User: My target is the doublecortin domain of human Doublecortin domain-containing protein 2, and my binder is an antibody Fv.

Target: KSVLVYRNGDPFYAGRRVVIHEKKVSSFEVFLKEVTGGVQAPFGAVRNIYTPRTGHRIRKLDQIQSGGNYVAGGQEAFKKLNYL

Starting antibody: VH: EVQLVESGGGLVQPGGSLRLSCAASGFTFSDGWMNWVRQAPGKGLEWVGEIDNKSVSYTTHYAESVKGRFTISRDDSKNSLYLQMNSLKTEDTAVYYCARSPGGGGGDDDDEYHFGPWGQGTTVTVSS VL: DIVMTQTPLSLSVTPGQPASISCKSSQSYGPDGEPILPNWVLQKPGQSPQRLIYETDQRASGVPDRFSGSGSGTDFTLKISRVEAEDVGVYYCMQKNLGLTFGQGTKLEIK

Structure prediction before any mutation:
Amino acid sequence: KSVLVYRNGDPFYAGRRVVIHEKKVSSFEVFLKEVTGGVQAPFGAVRNIYTPRTGHRIRKLDQIQSGGNYVAGGQEAFKKLNYL
Amino acid sequence: EVQLVESGGGLVQPGGSLRLSCAASGFTFSDGWMNWVRQAPGKGLEWVGEIDNKSVSYTTHYAESVKGRFTISRDDSKNSLYLQMNSLKTEDTAVYYCARSPGGGGGDDDDEYHFGPWGQGTTVTVSS
Amino acid sequence: DIVMTQTPLSLSVTPGQPASISCKSSQSYGPDGEPILPNWVLQKPGQSPQRLIYETDQRASGVPDRFSGSGSGTDFTLKISRVEAEDVGVYYCMQKNLGLTFGQGTKLEIK
Repeated sequence: KSVLVYRNGDPFYAGRRVVIHEKKVSSFEVFLKEVTGGVQAPFGAVRNIYTPRTGHRIRKLDQIQSGGNYVAGGQEAFKKLNYL
Repeated sequence: EVQLVESGGGLVQPGGSLRLSCAASGFTFSDGWMNWVRQAPGKGLEWVGEIDNKSVSYTTHYAESVKGRFTISRDDSKNSLYLQMNSLKTEDTAVYYCARSPGGGGGDDDDEYHFGPWGQGTTVTVSS
Repeated sequence: DIVMTQTPLSLSVTPGQPASISCKSSQSYGPDGEPILPNWVLQKPGQSPQRLIYETDQRASGVPDRFSGSGSGTDFTLKISRVEAEDVGVYYCMQKNLGLTFGQGTKLEIK
């Protein structure tokens, strides 16, 4: 799977392409670590993944669609912005 | 505690107009995105429309059944949501609820920021 | 449009027995590639709707643990492990990816 990941609260970040290799990314926790390394956000470790329009929290790998757009956040609340 | 109180319902003739209000408290209203939902007598719940917050330019979206006739607005300084209903039809007869959008949460500690609470509703009757 | 279809539309249950309500969405994802993560609400007789389950399987605060949600893709389920008299009302599933679309409702009664 290939997804585009934004940073929560940052409407100017262009997004980071994150590739999910099903053999290498076996859990949602591993996915969070991959995204953390990829987006290198000021808030540090990515703790939550949100849908960009509605802010629904993604909790499982099977909820992620290839070609989808997501917002990475730390401990702070989701901020609804024009990410896309 | 989050509270939403709808008002402004009443009896109106077809073709008439009515303005509903929703007073909000217990959360940061200016950050919320808000909805109107209605329920015709003996029927299920039907979404009317939504309005987003200032960060996304107060964008609105409407159900096809009301598009062009209803306008949603808000006044963040008064913690208030509004529904202007024009060209009313008998099929608009319903109890109208305001509701905070589902989804969007706090970070690690606020998983309860999900669709609700609902107000008690205000009744609109469109009848000759 | 995303259509949510509930079955059954009416359910009559002996107190203490389990109940199960199905909700199927017309598609697995919303317009922006977001998954369908439906909420469940309960409208008790004469009352406003109230939160029950959010994001498929998360119980809202104050909801007894006899209520559970599950599902993925297009197929979602609400289960009540032991129905009590206070559980009567109409149960709605709803999607929130493109506006809010509600299922038709399932009326739960005690027999």

Where does the antibody sit?

Expert: It covers a site made mostly of loops and rich in basic residues, spanning roughly target Arg47 to Gln65 and Gln75 to Asn82. All structures and binding effects here are model predictions, so experiments might show otherwise. Numbering runs sequentially along each chain, not by an antibody scheme.

User: What does light-chain K96Y do?

Expert: The original lysine, in CDR-L3, rests against target His56. The mutation is predicted to be neutral, so the starting design remains the baseline. Tyrosine touches target Thr54 and His56 and hydrogen-bonds to the latter, but losses elsewhere, including a salt bridge to target Arg47, may offset this.

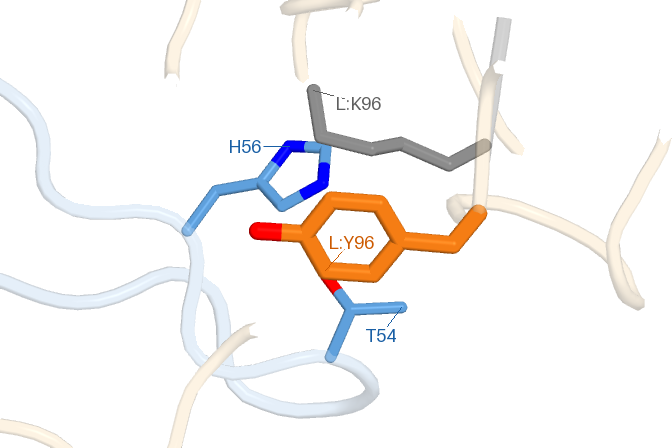
Light-chain K96Y is shown with the old side chain in gray, the new one in orange, and target Thr54 and His56 in blue. Throughout, dashed lines are the polar contacts of just the one model drawn; only those that persist from model to model count as bonds in the text.

User: What about heavy-chain V56K, G104Y and D108Y together?

Expert: In CDR-H2, Val56 contacts target Leu81 and Asn82. In CDR-H3, Gly104 bonds to the backbone of target Thr54, while Asp108 forms a salt bridge with target Arg47 and hydrogen-bonds to Asn48 and Gln75. Predicted binding is weaker, and the candidate is dropped. It has no reliable pose. Removing an acid and adding a lysine may suit this basic site poorly, though no mutation is isolated.

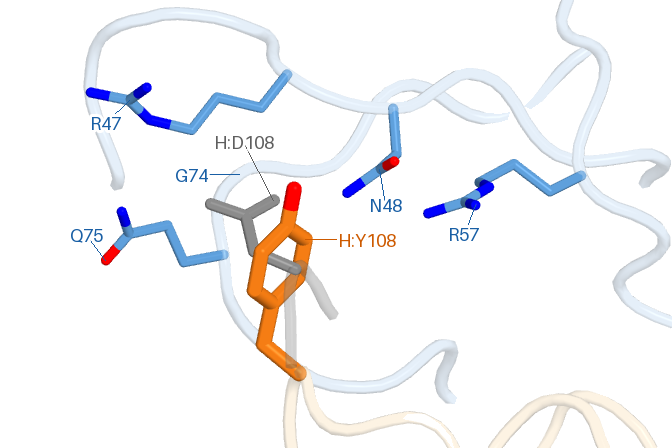
Heavy-chain D108Y is shown with target Arg47, Asn48 and Gln75.

User: And light-chain D32N, L37F and K96Y?

Expert: In CDR-L1, Asp32 pairs with target Arg53, and Leu37 touches target His56, as does light-chain Lys96. Predicted affinity increases slightly, making this the baseline. Asparagine gives up the salt bridge, tyrosine stays against target His56, and phenylalanine spans target His56, Ile58 and Gln63. The ring's wider coverage may help, but the gain belongs to the combination.

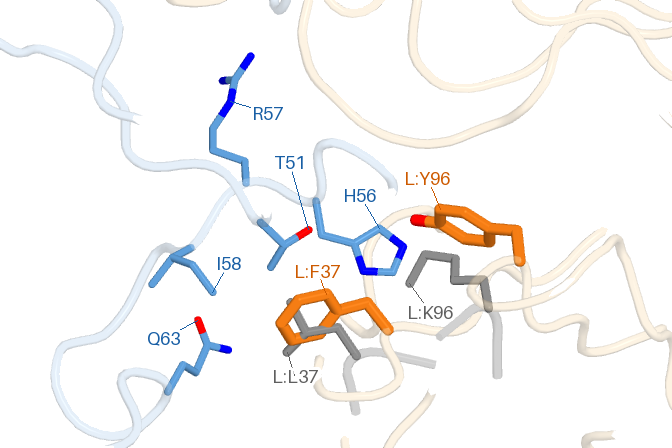
Light-chain L37F and K96Y appear with target His56, Ile58 and Gln63.

User: How do heavy-chain N53G and G106Y fare with light-chain E34H?

Expert: The asparagine grazes target Lys80, and the glycine lies loosely by target Arg57 and Gln75 to Ala77. The glutamate lies along target Thr51 to Thr54, making hydrogen bonds there. The calculation disfavors this candidate, so the baseline stands. Its placement is uncertain; losing the glutamate's bonds is one possible cause.

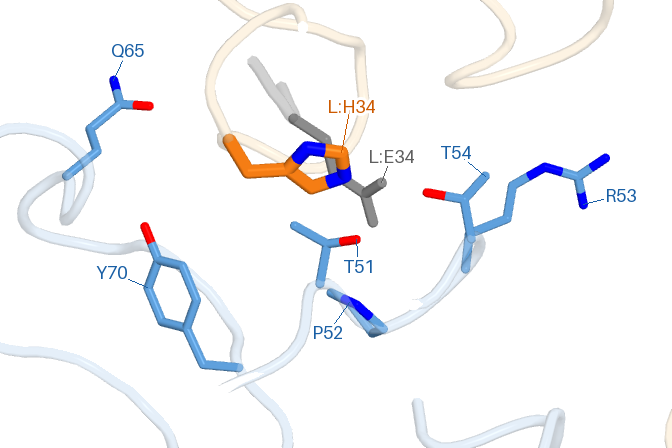
Light-chain E34H is shown with target Thr51, Pro52, Arg53 and Thr54.

User: What happens with heavy-chain G107I and H114N plus light-chain N32D?

Expert: The glycine's backbone bonds to target Arg57, the histidine has no lasting contact, and the asparagine skims target Arg53 and Leu84. Predicted binding is about the same, and none is kept. Isoleucine preserves the backbone bond, perhaps explaining the tolerance. Aspartate settles against target Arg53 and Leu84, while heavy-chain Asn114 stays unengaged.

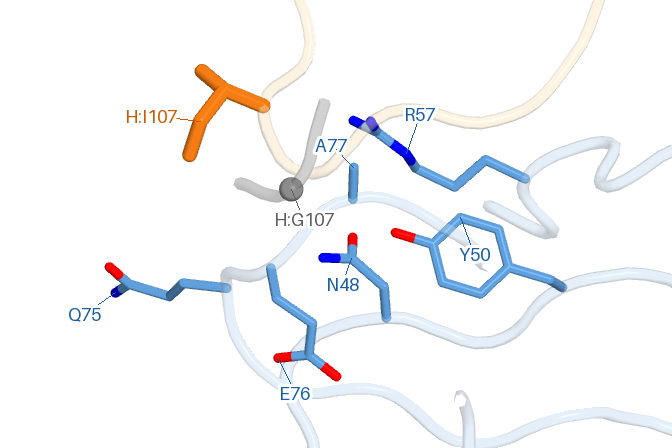
Heavy-chain G107I appears with target Tyr50, Arg57 and Glu76.

User: What about heavy-chain V56A with light-chain Y29F and Y96R?

Expert: The valine leans on target Lys80 and Leu81, light-chain Tyr29 hydrogen-bonds to target Gln65, and light-chain Tyr96 touches target His56. The set is predicted to be neutral and is not adopted. Alanine makes little contact and phenylalanine loses the hydrogen bond, but arginine bonds to target Thr54 and His56, possibly compensating.

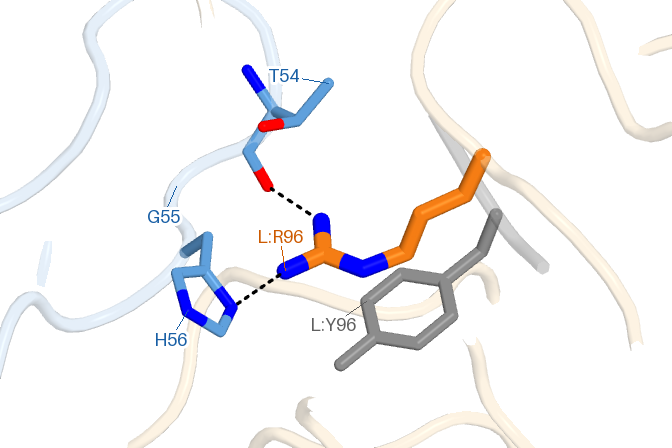
Light-chain Y96R is shown with target Thr54, Gly55 and His56.

User: Does light-chain Q58N matter?

Expert: This CDR-L2 glutamine lies against target Arg59. Predicted affinity hardly moves, so glutamine stays. The shorter asparagine only just reaches that arginine, suggesting the contact contributes little.

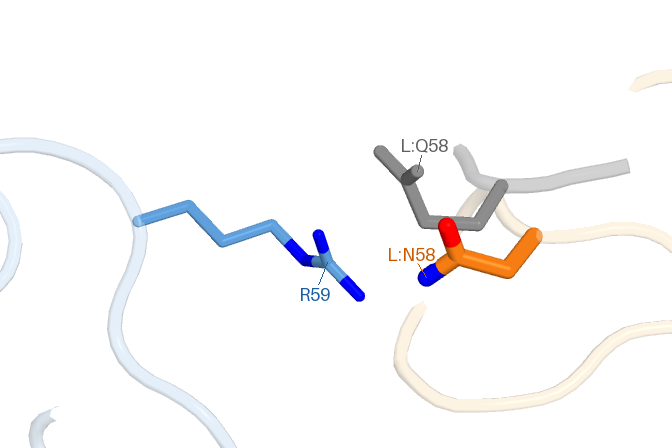
Light-chain Q58N appears beside target Arg59.

User: And heavy-chain N53D and G105Y with light-chain E34S?

Expert: The asparagine brushes target Lys80, the glycine bonds backbone to backbone with target Phe78, and the glutamate holds the target loop from Thr51 to Thr54. Predicted binding is far weaker, and the candidate is discarded. No dependable pose emerges. Serine may be too short to replace the glutamate's bonds, though the heavy-chain mutations could also be responsible.

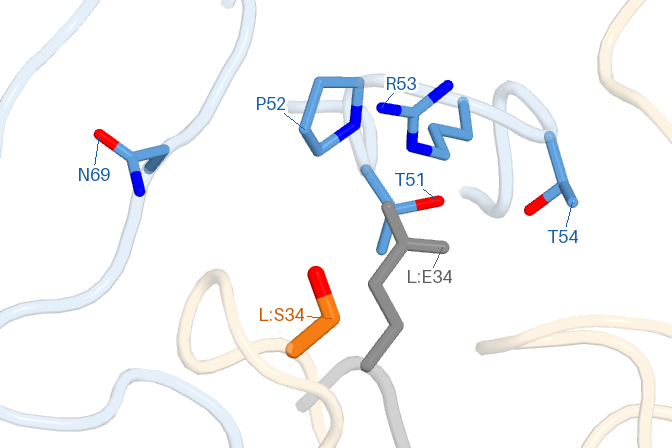
Light-chain E34S is shown with target Thr51, Arg53 and Thr54.

User: What do heavy-chain G104E and G105V do with light-chain N32Q?

Expert: The glycines make backbone bonds with target Gly55 and Phe78 respectively, and the asparagine lightly touches target Arg53 and Leu84. The calculation is indifferent, leaving the baseline unchanged. Glutamate only grazes target Lys80, and glutamine remains peripheral. Valine keeps the bond to target Phe78, plausibly because that bond needs only main-chain atoms.

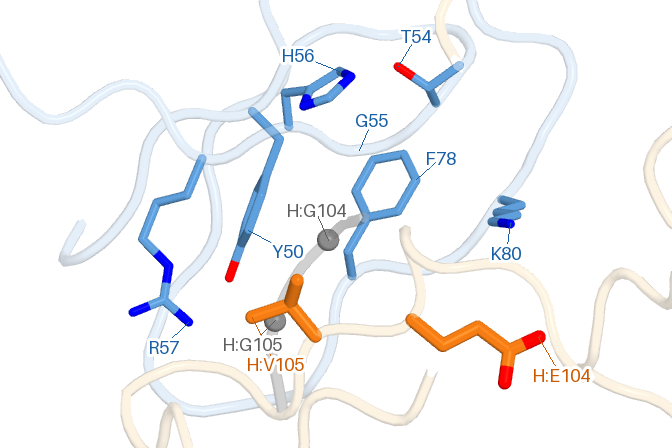
Heavy-chain G104E and G105V appear with target Gly55, Phe78 and Lys80.

User: How about heavy-chain G107L alone?

Expert: The glycine's backbone hydrogen-bonds to target Arg57. Leucine is predicted to impair binding and is rejected. The complex cannot be modelled with confidence, so contacts offer no explanation. Bulk alone seems insufficient, since isoleucine is tolerated here in a combination.

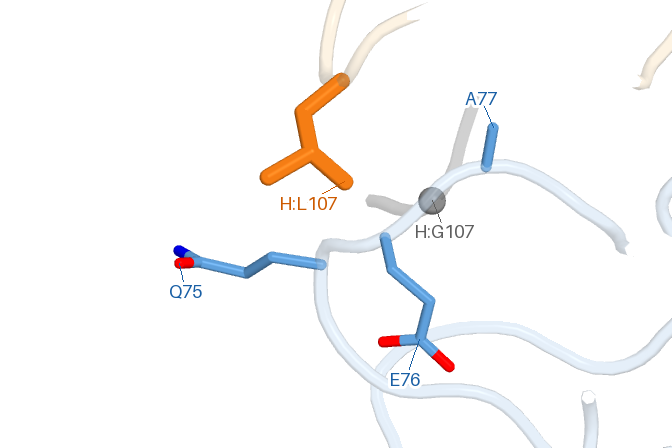
Heavy-chain G107L is shown with target Gln75, Glu76 and Ala77, with the old binder laid onto the new pose.

User: What does heavy-chain F115K do?

Expert: This CDR-H3 phenylalanine has no persistent contact with the target. The mutation is predicted to be slightly beneficial and joins the baseline. Lysine makes no steady contact either, but light-chain Glu34 gains a bond to the backbone of target Thr54, and light-chain Glu55 meets target His56. The effect is probably indirect, perhaps through loop positioning.

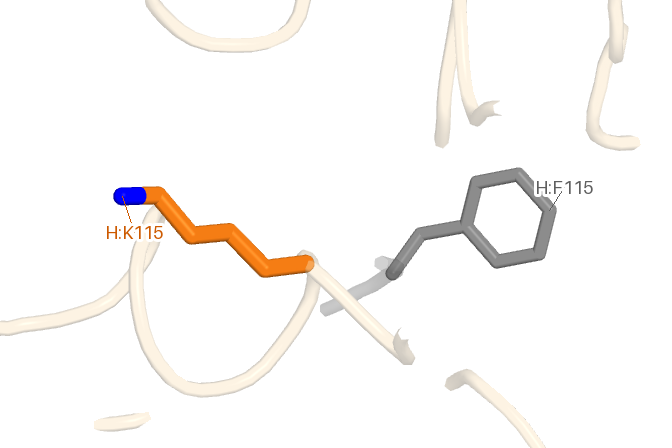
Heavy-chain F115K is shown with no target residue close enough to draw.

User: And heavy-chain G104F?

Expert: The glycine bonds to the backbones of target Thr54 and Gly55. Predicted affinity is essentially unchanged, so glycine stays. Phenylalanine instead lies against target Lys80, and the neighboring bond to target Phe78 disappears. New CDR-H3 bonds to target Asn48 and Tyr50 may balance those losses.

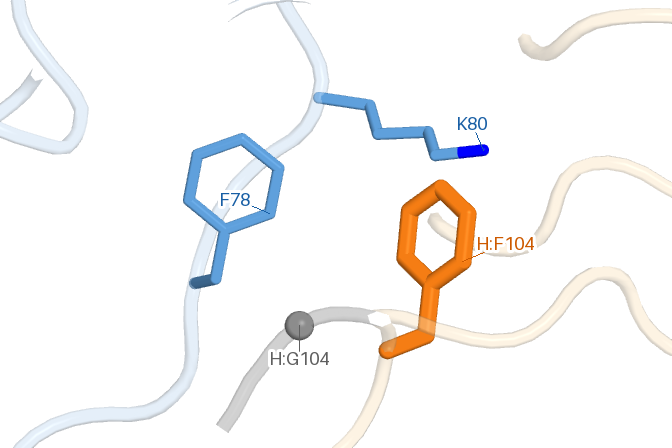
Heavy-chain G104F appears with target Phe78 and Lys80, with the old binder laid onto the new pose.

User: What about light-chain F37T?

Expert: The phenylalanine covers target His56, Ile58 and Gln63. Predicted affinity decreases sharply, and the ring is retained. The candidate has no trustworthy pose. Since leucine also serves here, threonine is probably too small or too polar for this patch.

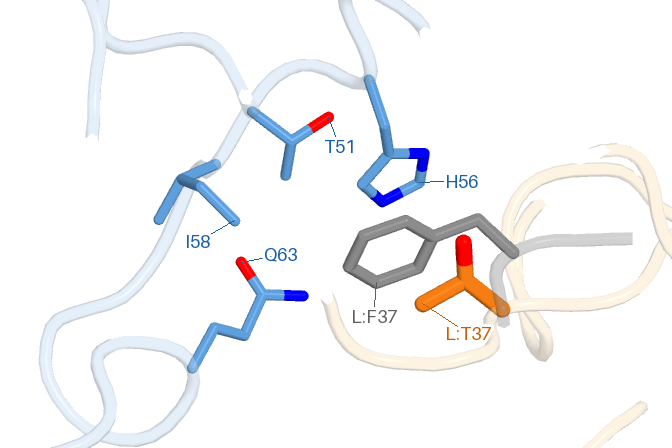
Light-chain F37T is shown with target His56, Ile58 and Gln63.

User: How does light-chain N32W fare?

Expert: In the baseline, the asparagine contacts target Leu84. Tryptophan is disfavored by the calculation and is left out. It touches target Arg53 and Leu84, and its backbone bonds to target Asn69, but interactions with target Arg47, Thr51 and Arg57 are lost elsewhere. Accommodating the large ring may shift the wider interface.

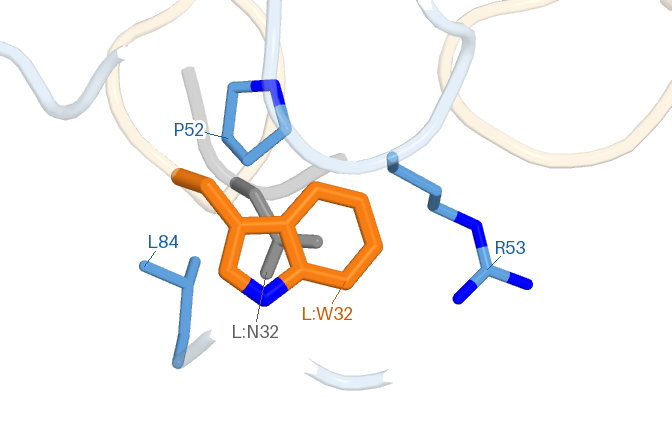
Light-chain N32W appears with target Pro52, Arg53 and Leu84.

User: What happens with heavy-chain V56I?

Expert: The valine currently rests on target Leu81. Predicted binding is far stronger, and this becomes the baseline. Isoleucine contacts both target Lys80 and Leu81, so its extra carbon may fit better against the leucine and the lysine's nonpolar stem. That modest change does not fully explain so large a gain, especially as alanine is tolerated in a combination.

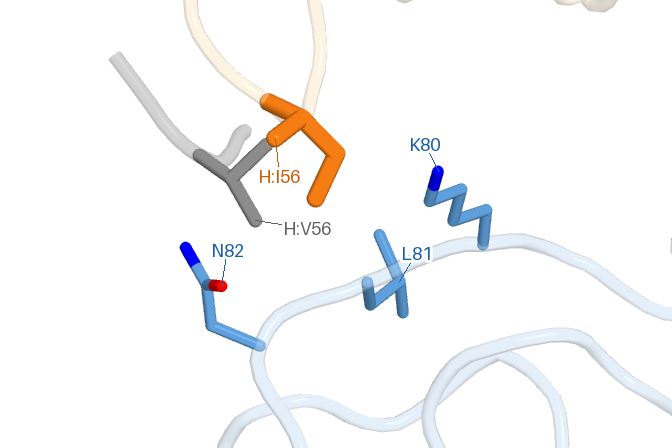
Heavy-chain V56I is shown with target Lys80, Leu81 and Asn82.

User: And heavy-chain S55D?

Expert: The serine sits at the fringe of target Lys80, Leu81 and Asn82. The mutation is predicted to be neutral and is not carried forward. Aspartate contacts target Leu81, but target Lys80 loses its salt bridge with heavy-chain Asp52 and its contact with heavy-chain Ile56. Gains and losses may cancel.

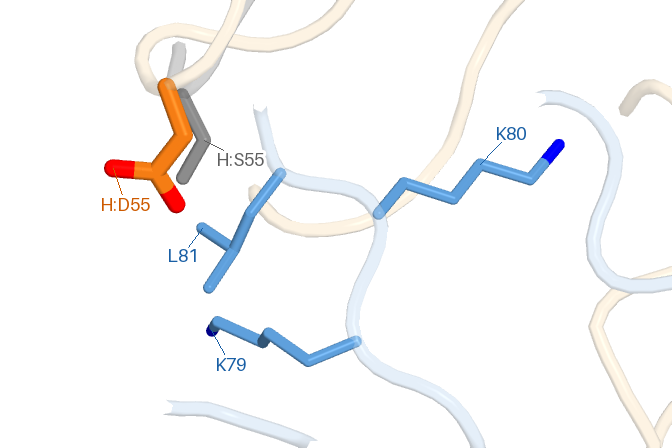
Heavy-chain S55D appears with target Lys79, Lys80 and Leu81.

User: What about heavy-chain W33Y and D52Q with light-chain N32S?

Expert: The CDR-H1 tryptophan touches target Thr54 and Lys80, the aspartate pairs with that lysine, and the asparagine now hydrogen-bonds to target Arg53 and Thr54. The set is predicted to impair binding greatly, so the baseline holds. Tyrosine keeps only target Lys80, while glutamine and serine merely brush target Arg53 and Leu84 respectively. Losing the salt bridge and loop contacts is a likely cause, but the individual effects cannot be separated.

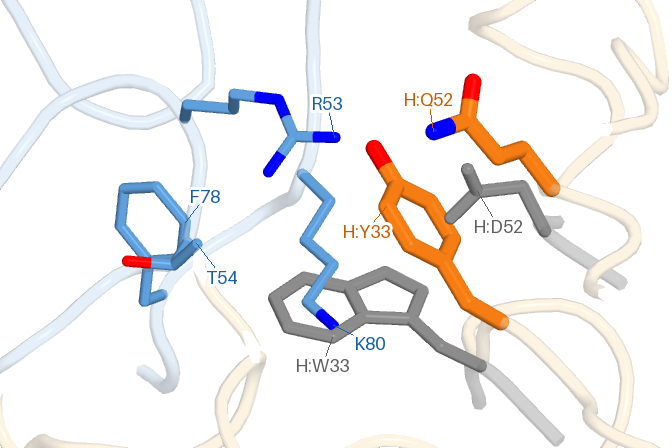
Heavy-chain W33Y and D52Q are shown with target Arg53, Thr54 and Lys80.

User: Which design comes out best overall?

Expert: It is the one carrying light-chain D32N, L37F and K96Y with heavy-chain F115K and V56I. Its predicted binding is far stronger than the starting design's, with moderate confidence in the modelled interface.

Final antibody: VH: EVQLVESGGGLVQPGGSLRLSCAASGFTFSDGWMNWVRQAPGKGLEWVGEIDNKSISYTTHYAESVKGRFTISRDDSKNSLYLQMNSLKTEDTAVYYCARSPGGGGGDDDDEYHKGPWGQGTTVTVSS VL: DIVMTQTPLSLSVTPGQPASISCKSSQSYGPNGEPIFPNWVLQKPGQSPQRLIYETDQRASGVPDRFSGSGSGTDFTLKISRVEAEDVGVYYCMQYNLGLTFGQGTKLEIK

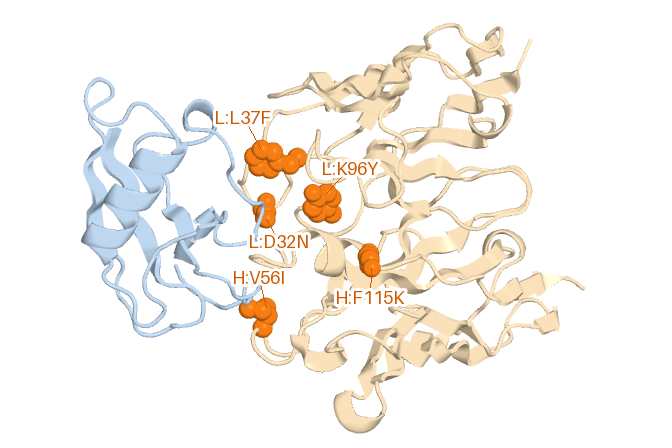
The whole final complex shows the target in pale blue and the binder in pale orange, with side chains that differ from the start as orange spheres.

User: So what does this target want from a binder?

Expert: The predictions favor substantial nonpolar side chains at two places: isoleucine at heavy-chain 56, against target Lys80 and Leu81, and phenylalanine at light-chain 37, over target His56, Ile58 and Gln63. Single mutations support both.

Around these, the favored design matches basic residues with acids. Heavy-chain Asp52, Asp108 and Asp110 meet target Lys80, Arg47 and Arg57, while light-chain Glu55 and Asp57 meet target Arg59 and Lys60. Light-chain Glu34 hydrogen-bonds along target Thr51 to Thr54, and the ring of heavy-chain Trp33 spans target Thr54 and Lys80. Support for these comes only from contacts or combined mutations. Away from the interface, lysine at heavy-chain 115 is slightly favored.

The calculations argue against threonine at light-chain 37, tryptophan at light-chain 32, leucine at heavy-chain 107, and combinations that remove light-chain Glu34 or heavy-chain Asp52 or Asp108. The CDR-H3 glycines engage the target through their backbones, and although some replacements are tolerated, no candidate that enlarges them is predicted to improve binding.